# Design review: an antibody Fv against a bacterial diamine N-acetyltransferase

Target, diamine N-acetyltransferase: MLLRDEVLVRLAAEEDIPRLAELLALLFAQEADFRPDRKRQESGLRRILEEPKVGRIYCALSGTRIVGMASLLFTVSTAEGGAAGWLEDMIVDPRWRGRGIGERLLQEVIQGARAASCRRLTLLTDGANAAAIRFYSRAGFLPSAMIPLRLPL

Starting Fv, numbered sequentially along each chain: VH: EVQLVESGGGLVQPGGSLRLSCAASGFTNNFGYTHWVRQAPGKGLEWVASILPVVDKTYYADSVKGRFTISADTSKNTAYLQMNSLRAEDTAVYYCARDDTGPFDDGGGQELYWGQGTLVTVSS VL: DIQMTQSPSSLSASVGDRVTITCRASQDIFSYLAWYQQKPGKAPKLLIYSANTLQSGVPSRFSGSRSGTDFTLTISSLQPEDFATYYCQQDYSDDDLWTFGQGTKVEIK

In silico complex, binder last:
């Protein structure tokens, strides 16, 4: 028996922000030299929640407790003539990994992107992270030839 | 090969202190939980403490709160259990356990590993 | 706090017998229940997690089931290497993270 029937996925609300900030801290702590900033993370989450055109935050719950999250952010693609989605902030609390929660979250984000008429869904992941690449490839994600370039401002 | 090796057990007088170490090797990540579980002679398993090192979140059984402190040094792949104000009922074999579940929840199985244990004897 | 009540505390059985061990949680823990086997002088060995999922390398004669807050470990045909003590463990609580049952010793008849 899989955990899928025992896991609820719903959109985040403002009262969820403190717990979502904890999950973001776990996600960012895996990156070299990054330091969590609770205030900054909560501000970013609140901006997404306050404006539906910016995006959506999905929560996975086991019982009443949030055990995972993913963000769907929107942009406009002139090439597609419509909405495009970005998958950000995908994390499952380590205590609840190995139970299919990440797969359930990903499927809800994909369905949410379709319902929002997104023409594509894009994510960035570390090229050396073979496990993440396998995970996303099973869901139909394909590699892109494009390389992100970043200018600090 | 994944290994956990406990050390630091021994004989100590009541009221004394000991520090246990749980040295890990072969693990694929540093952000899973590490647990201490003890077993008194002839008795069952008792959870003692846990830590999630990436955010330094700690948890303690009521029986050890205020006396024991769990910590981790991720640069040494080692967790510690500082035991103060030891009592005779703290006499047990102490095991560490640590998960190495994959970096994403892809529906794979649990990756929980156990050490062989270290004996702590609290006696006059 | 979540208490795990395991029964029986011991049982005697012969090779080939079907053995059933039960564990009851004091509140709903959903499927966050594990079963462990422990032999004298050794660390516990995980057999089943998420109530009914066999750990890799565990023989198929072991199975787990859930009915509400009642959990069962079954050994369909007991083998000589199965004489051990078995523990259930909840993995649901936020406060005391893990709670073990008191154990069931399976002895040769």
């Amino acid at each position: 028996m899989l955990l899928r029937d025992e896991v609820l996925v719903r959109l985040a609300a403002e009262e969820d922000i403190p717990r979502l900030a904890e999950l973001l801290a776990l996600l960012f702590a895996q990156e070299a030299d990054f330091r969590p900033d609770r205030k900054r993370q909560e501000s970013g989450l609140r901006r997404i929640l306050e404006e539906p055109k910016v995006g959506r935050i999905y929560c996975a719950l086991s019982g009443t407790r949030i055990v995972g999250m993913a963000s769907l952010l929107f942009t406009v693609s002139t090439a597609e003539g419509g909405a495009a989605g970005w998958l950000e902030d995908m994390i499952v609390d380590p205590r609840w990994r190995g139970r299919g929660i990440g797969e359930r979250l990903l499927q809800e984000v994909i369905q949410g992107a379709r319902a929002a008429s997104c023409r594509r869904l894009t994510l960035l992941t570390d090229g050396a992270n073979a496990a993440a690449i396998r995970f996303y490839s099973r869901a139909g994600f394909l590699p892109s030839a494009m390389i992100p370039l970043r200018l600090p401002l | 090969e994944v290994q956990l090796v406990e050390s630091g057990g021994g004989l100590v007088q009541p009221g004394g202190s000991l520090r246990l170490s749980c040295a890990a090797s072969g693990f694929t990540n540093n952000f899973g939980y590490t647990h201490w579980v003890r077993q008194a002679p002839g008795k069952g398993l008792e959870w003692v403490a846990s830590i999630l090192p990436v955010v330094d979140k700690t948890y303690y059984a009521d029986s050890v709160k205020g006396r024991f402190t769990i910590s981790a040094d991720t640069s040494k792949n080692t967790a510690y259990l500082q035991m103060n104000s030891l009592r005779a009922e703290d006499t047990a074999v102490y095991y560490c356990a640590r998960d190495d579940t994959g970096p994403f929840d892809d529906g794979g199985g649990q990756e929980l590993y156990w050490g062989q244990g270290t004996l702590v004897t609290v006696s006059s | 706090d979540i208490q795990m009540t395991q029964s029986p505390s011991s049982l005697s059985a012969s090779v080939g017998d079907r053995v059933t061990i039960t564990c009851r949680a004091s509140q709903d823990i959903f499927s966050y229940l594990a079963w462990y086997q422990q032999k004298p002088g050794k660390a516990p060995k995980l057999l089943i997690y998420s109530a009914n999922t066999l750990q890799s390398g565990v023989p198929s004669r072991f199975s787990g089931s859930r009915s509400g807050t009642d959990f069962t470990l079954t050994i369909s045909s007991l083998q000589p290497e199965d004489f051990a003590t078995y523990y259930c463990q909840q993995d649901y609580s936020d406060d005391d993270l893990w709670t073990f049952g008191q154990g069931t010793k399976v002895e040769i008849k």

Every structure here, and every gain, loss or neutral result, was computed rather than measured.

## 1. Light-chain position 94

Light-chain Asp94 to Trp, scored against the target, gave a loss in predicted affinity. Neither the starting design nor this CDR-L3 variant had a reliable pose, so contacts could not explain the loss. Asp94 stayed.

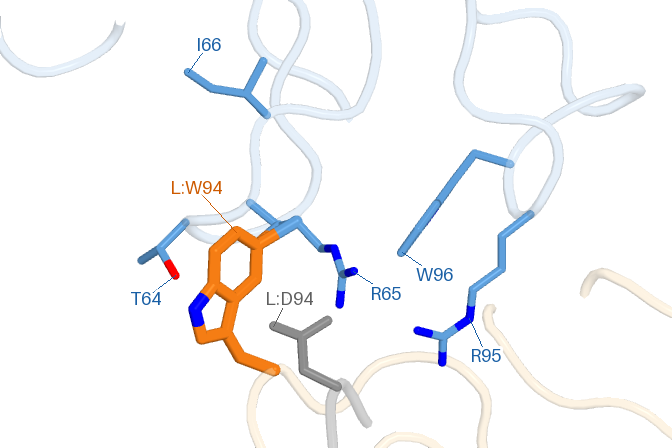
Light-chain Asp94 to Trp with target Arg65, Arg95 and Trp96; the old side chain is gray, the new one orange and the target's residues blue. Here and below, any dashes link polar atoms that lie close in one sampled model; some don't hold up in repeat predictions, and the text doesn't count them.

## 2. Heavy-chain position 103

The binder carrying heavy-chain Pro103 to Met far outperformed the starting design in predicted binding. A well-defined pose emerged, with this CDR-H3 methionine resting against target loop residues Met90, Ile91, Val92 and Arg97. Its long, flexible side chain probably reached a largely nonpolar patch that proline could not, though freeing the backbone may also have helped. This became the best design so far.

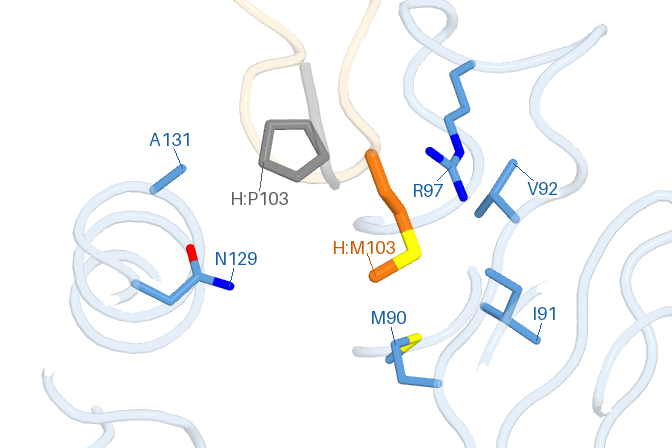
Heavy-chain Pro103 to Met with target Met90, Ile91, Val92 and Arg97.

## 3. Heavy-chain positions 31 and 104

For heavy-chain Phe31 to Asp and Phe104 to Tyr, the predicted consequence for complex formation was a gain. In CDR-H1, Phe31 had only leaned on target Gln30, whereas Asp31 hydrogen-bonded to it and formed a salt bridge with target Arg97, a plausible fit for this polar spot. Tyr104 covered the same target helix residues as phenylalanine: Ala131, Ala132, Phe135 and Tyr136. Both mutations were carried forward.

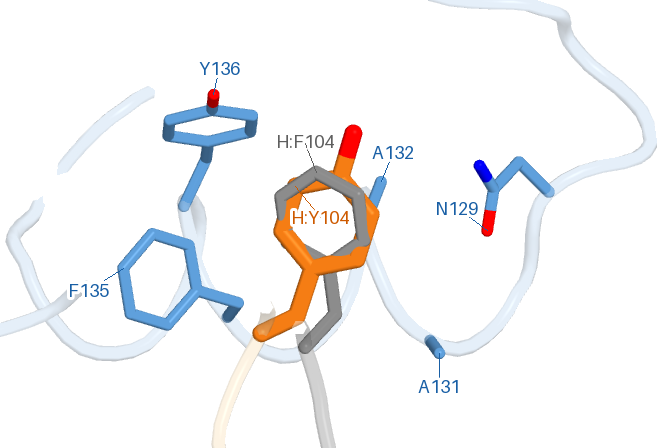
Heavy-chain Phe104 to Tyr with target Ala131, Ala132, Phe135 and Tyr136.

## 4. Heavy-chain positions 31 and 101, light-chain 31 and 97

Heavy-chain Asp31 to Glu and Thr101 to Gln were examined with light-chain Ser31 to Tyr and Leu97 to Glu. Predicted binding was greatly diminished, and no dependable pose remained. The heavy-chain pair had both contacted target Arg97, while light-chain Ser31 and the Leu97 backbone had hydrogen-bonded to target Glu6 and Arg95, respectively. Longer side chains may have crowded these sites, but no single mutation could be blamed. The set was dropped.

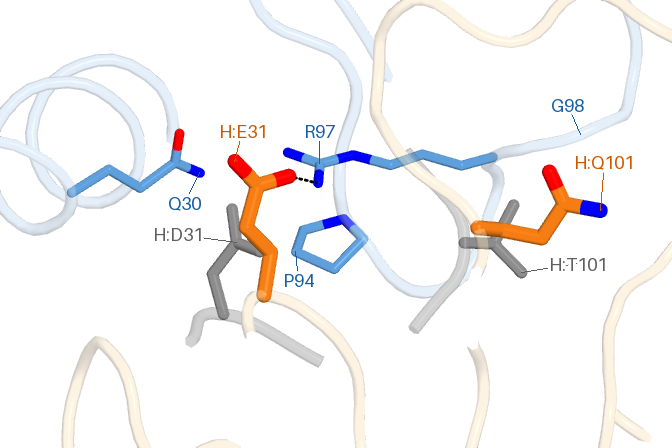
Heavy-chain Asp31 to Glu and Thr101 to Gln with target Gln30 and Arg97.

## 5. Heavy-chain position 104

With heavy-chain Tyr104 to Phe, the modelled grip on the target neither tightened nor loosened appreciably. The ring kept its helix contacts, although light-chain Ser31 and Arg66 lost their polar bonds to target Glu6. The hydroxyl thus seemed dispensable, pointing to heavy-chain Asp31 as the likelier source of variant 3's gain. Tyr104 stayed.

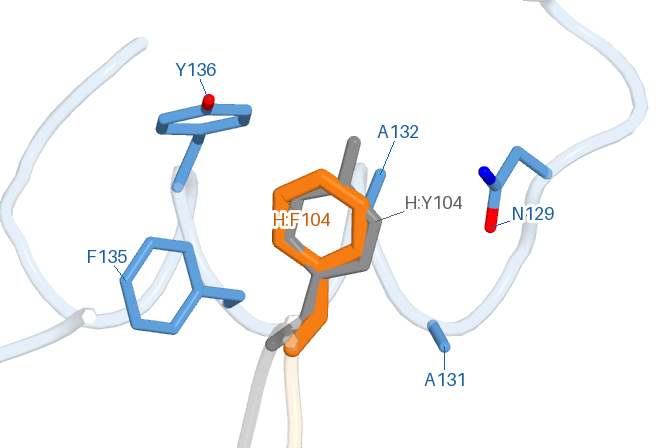
Heavy-chain Tyr104 to Phe with target Ala131, Ala132, Phe135 and Tyr136.

## 6. Heavy-chain positions 101 and 110, light-chain 30 and 91

Swapping in heavy-chain Thr101 to Ser and Gln110 to Arg, with light-chain Phe30 to Leu and Asp91 to Glu, produced a stronger predicted binder. Light-chain Glu91 kept the salt bridge to target Arg99 but traded the one to Arg95 for a backbone hydrogen bond, and Leu30 only grazed the target. Heavy-chain Ser101 still lay against target Arg97, and Asp105 gained contacts with target Glu103 and Phe135.

Heavy-chain Arg110, however, gave up a hydrogen bond to the target's Arg97 backbone and put positive charge near its Arg99. These mixed changes did not clearly explain the gain. All four mutations were carried forward.

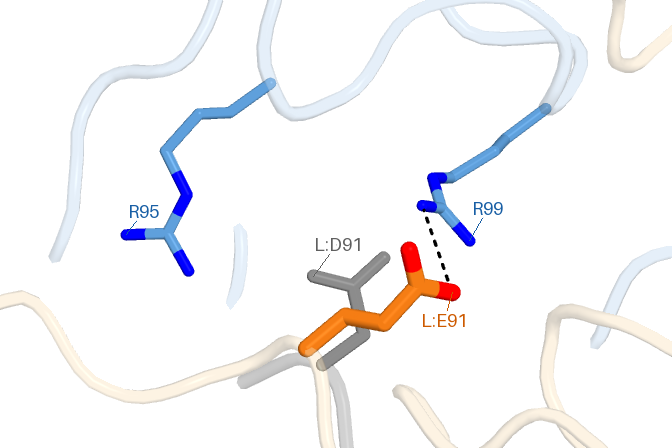
Light-chain Asp91 to Glu with target Arg95 and Arg99.

## 7. Heavy-chain position 31

Scoring heavy-chain Asp31 to Gln against the target showed essentially no change in predicted affinity. Glutamine replaced the salt bridge to target Arg97 with a hydrogen bond, and bonded to the target's Leu26 backbone instead of Gln30. Hydrogen bonding apparently served here as well as charge did. Asp31 stayed.

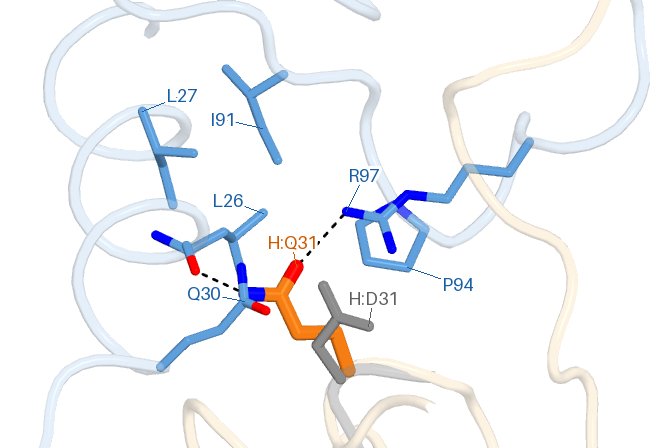
Heavy-chain Asp31 to Gln with target Leu26, Gln30 and Arg97.

## 8. Heavy-chain position 107, light-chain 50

The variant with heavy-chain Gly107 to Ser and light-chain Ser50 to Gln underperformed the best design so far in predicted binding. In CDR-L2, Gln50 touched target Arg99 without serine's hydrogen bond. Heavy-chain Ser107 lost glycine's faint contact with target Arg138, and nearby Asp105 lost contacts with target Gly100, Glu103 and Phe135. Either site may have needed its smaller residue, and neither mutation was kept.

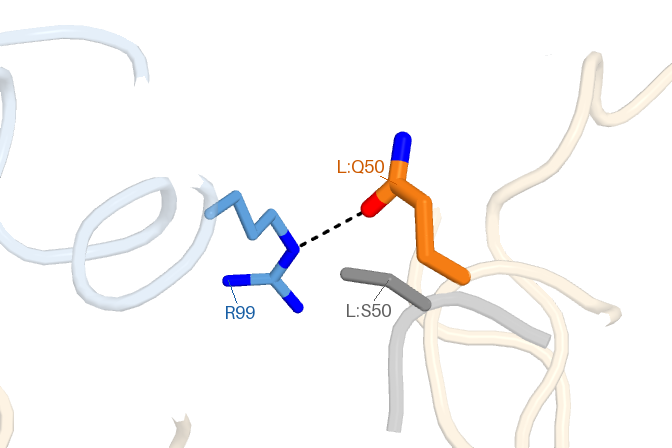
Light-chain Ser50 to Gln with target Arg99.

## 9. Heavy-chain positions 105 and 110, light-chain 91 and 94

Combining heavy-chain Asp105 to Leu and Arg110 to Leu with light-chain Glu91 to Gln and Asp94 to Trp meant a large predicted loss in complex formation. The pose became uncertain. Heavy-chain Asp105 had hydrogen-bonded to the target backbone at Gly100, Gly102 and Glu103. Light-chain Glu91 had paired with target Arg99, and Asp94 with target Arg65 and Arg95. Removing these carboxylates probably outweighed any relief from removing heavy-chain Arg110. The set was discarded.

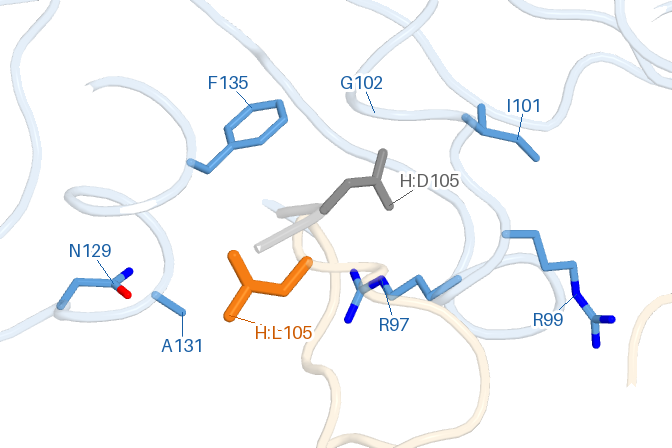
Heavy-chain Asp105 to Leu, laid onto the earlier design's pose, with target Arg97, Arg99, Gly102 and Phe135.

## 10. Heavy-chain position 102

Heavy-chain Gly102 to Asp was examined alone, and it enhanced predicted binding. Like glycine, it only brushed target Arg97 and Gly98, now with Ala131 too. Its neighbours changed more: heavy-chain Tyr104 gained a backbone hydrogen bond to target Arg138, and Asp105 bonded to the target's Gly98 backbone in place of Glu103. The benefit may have come from reshaping CDR-H3 or adding negative charge near the target's arginines. This became the best design so far.

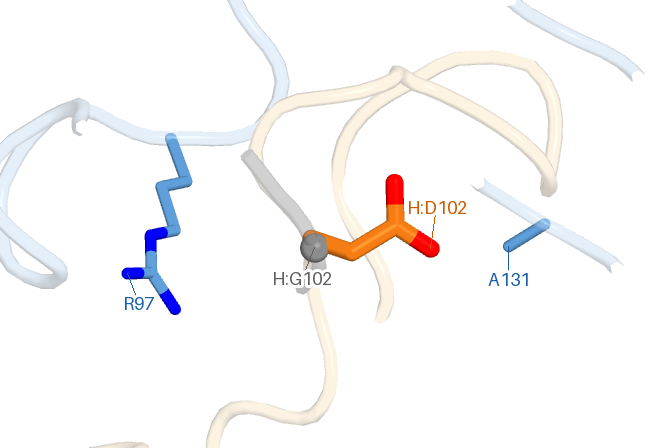
Heavy-chain Gly102 to Asp with target Arg97 and Ala131.

## 11. Heavy-chain positions 102 and 104, light-chain 30 and 91

The predicted grip loosened with heavy-chain Asp102 to Pro and Tyr104 to Phe, plus light-chain Leu30 to Arg and Glu91 to Asp. Light-chain Asp91 regained the salt bridge to target Arg95, and Arg30 met target Gly63. Heavy-chain Pro102 made a backbone hydrogen bond with target Gly98, but heavy-chain Asp105 and light-chain Tyr49 lost theirs, and heavy-chain Phe104 lost target Ala131 and Arg138. A shifted CDR-H3 was one possible cause. Nothing was carried forward.

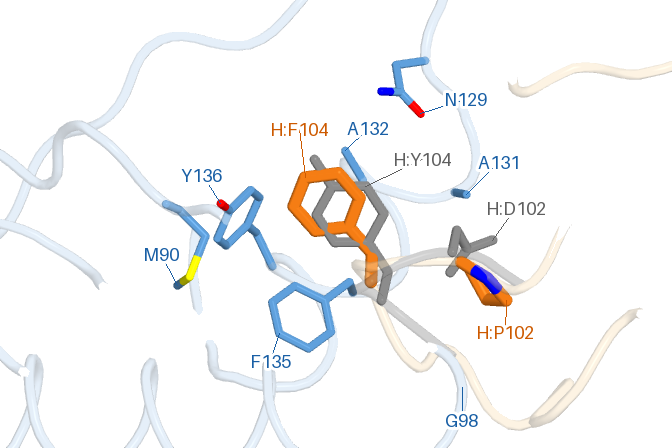
Heavy-chain Tyr104 to Phe and Asp102 to Pro with target Gly98, Ala131, Phe135 and Tyr136.

## 12. Heavy-chain position 57

With heavy-chain Lys57 to Thr swapped in, the binder was predicted to bind much like the best design so far. Neither residue at this CDR-H2 position made lasting contact with the target, which probably explained the tolerance. Lys57 stayed.

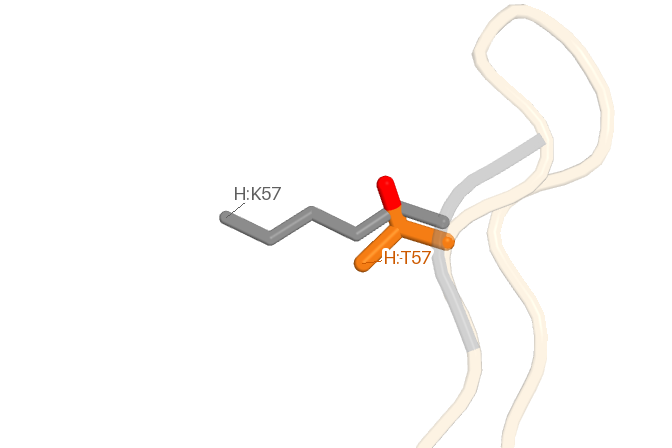
Heavy-chain Lys57 to Thr, with no target residue close enough to draw.

## 13. Heavy-chain position 54, light-chain 52

Heavy-chain Val54 to Ile with light-chain Asn52 to Ser, scored against the target, left predicted affinity about the same. Valine had rested on target Ala29, while isoleucine only skimmed Ala29 and Leu26, so the added carbon seemed to bring no useful packing. Light-chain position 52 made no persistent contact either way. Neither mutation was adopted.

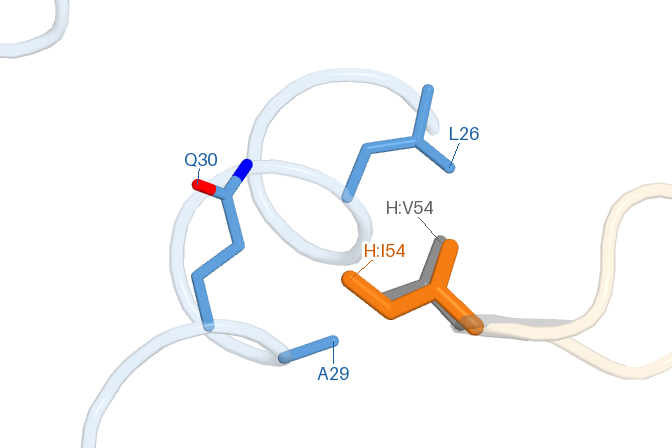
Heavy-chain Val54 to Ile with target Leu26 and Ala29.

## 14. Heavy-chain position 104

Carrying heavy-chain Tyr104 to Glu, the binder fell short of the best design so far in predicted binding. Glutamate still touched target Ala132 and Phe135 but lost Ala131, Tyr136 and the backbone bond to Arg138. Heavy-chain Asp105 also lost its hydrogen bonds to target Gly98 and Gly100. A carboxylate probably suited this nonpolar helix surface poorly, and Tyr104 stayed.

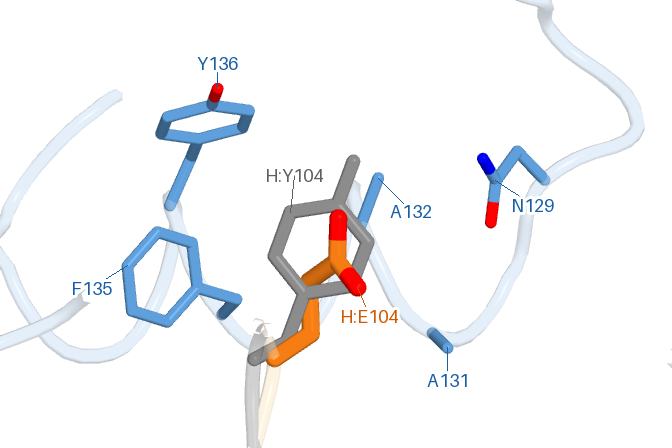
Heavy-chain Tyr104 to Glu with target Ala131, Ala132, Phe135 and Tyr136.

## 15. Heavy-chain position 106, light-chain 32

The computed effect of heavy-chain Asp106 to Tyr and light-chain Tyr32 to Phe on complex formation was a loss. Heavy-chain Tyr106 covered more of the target but reduced the salt bridge with its Arg134 to a hydrogen bond. In CDR-L1, Phe32 kept its packing against target Leu3, Ser62, Trp96 and Arg99 but lacked the hydroxyl that had bonded to Ser62. Either polar loss could have been responsible, and both mutations were dropped.

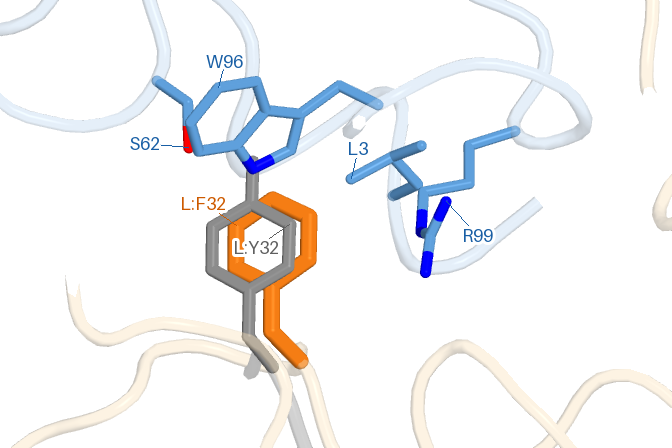
Light-chain Tyr32 to Phe with target Leu3, Ser62, Trp96 and Arg99.

## 16. Heavy-chain position 104

When heavy-chain Tyr104 to Leu was examined, predicted binding was diminished. Leucine lost target Ala131 and Arg138 and reached toward target Met90, while heavy-chain Met103 lost its hold on Met90 and Val92. Since phenylalanine had been tolerated in variant 5, the site seemed to need a flat aromatic ring beyond mere hydrophobicity. Tyr104 stayed.

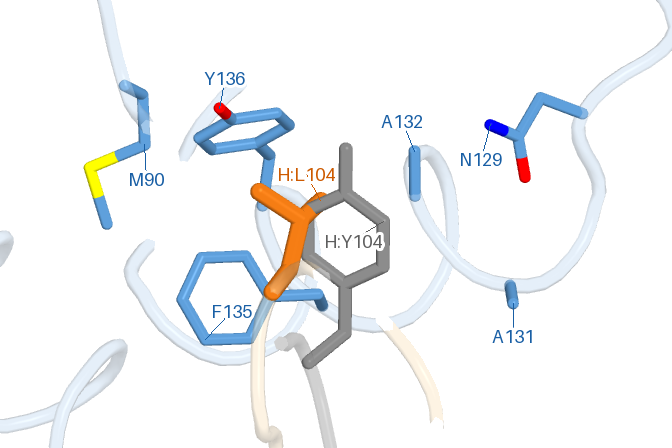
Heavy-chain Tyr104 to Leu with target Met90, Ala131, Phe135 and Tyr136.

## 17. Light-chain positions 50 and 97

With light-chain Ser50 to Phe and Leu97 to Asp, the modelled grip loosened sharply. Phe50 lay against target Arg99 but lost serine's hydrogen bond to it and its contact with target Leu3. Light-chain Asp97 lost leucine's faint contact with target Arg95, and light-chain Tyr92 and Asp94 lost their bonds to that arginine too. As in variant 8, bulk at position 50 was a plausible but unisolated cause. Neither mutation was kept.

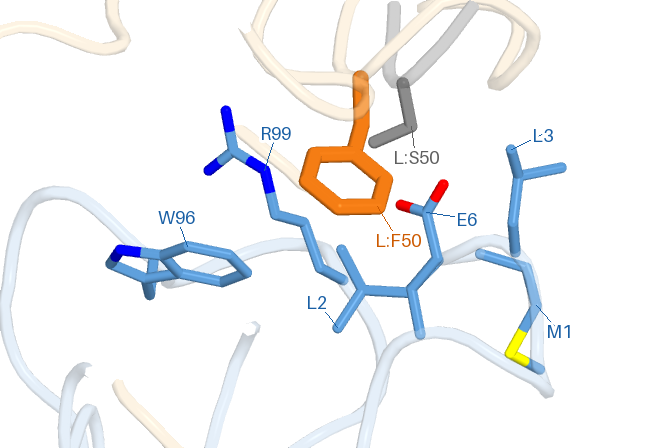
Light-chain Ser50 to Phe with target Leu3, Trp96 and Arg99.

## The best design and what the target favors

Variant 10 was the best overall, with far stronger predicted binding than the start and a well-defined modelled interface. It carried heavy-chain Phe31 to Asp, Thr101 to Ser, Gly102 to Asp, Pro103 to Met, Phe104 to Tyr and Gln110 to Arg, with light-chain Phe30 to Leu and Asp91 to Glu.

Final sequence: VH: EVQLVESGGGLVQPGGSLRLSCAASGFTNNDGYTHWVRQAPGKGLEWVASILPVVDKTYYADSVKGRFTISADTSKNTAYLQMNSLRAEDTAVYYCARDDSDMYDDGGGRELYWGQGTLVTVSS VL: DIQMTQSPSSLSASVGDRVTITCRASQDILSYLAWYQQKPGKAPKLLIYSANTLQSGVPSRFSGSRSGTDFTLTISSLQPEDFATYYCQQEYSDDDLWTFGQGTKVEIK

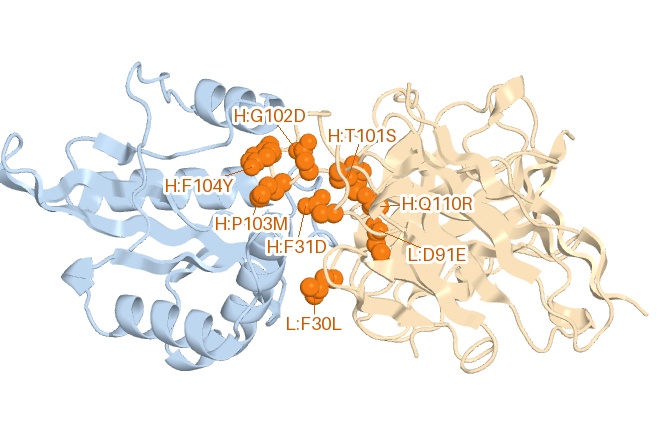
The whole final complex, with the target pale blue, the binder pale orange and the side chains that differ from the start as orange spheres.

The predictions favored a nonpolar anchor in CDR-H3: heavy-chain Met103 against target Met90 to Val92, and an aromatic ring at 104 against target Ala131, Ala132, Phe135 and Tyr136. Beside it, they preferred Asp to Gly at heavy-chain 102, and accepted Asp or Gln at heavy-chain 31 to meet target Arg97.

On the weaker evidence of combined mutations, they also favored carboxylates at heavy-chain 105 for the target's Gly98 to Gly100 backbone, heavy-chain 106 for target Arg134, light-chain 91 for target Arg99, and light-chain 94 for target Arg65 and Arg95. The same caution applied to keeping light-chain Tyr32 and a small hydrogen-bonding residue at light-chain 50.

The changes to avoid, by these predictions, were Glu or Leu at heavy-chain 104, Trp at light-chain 94, bulk at light-chain 50, and stripping away the acidic residues that faced the target's arginines.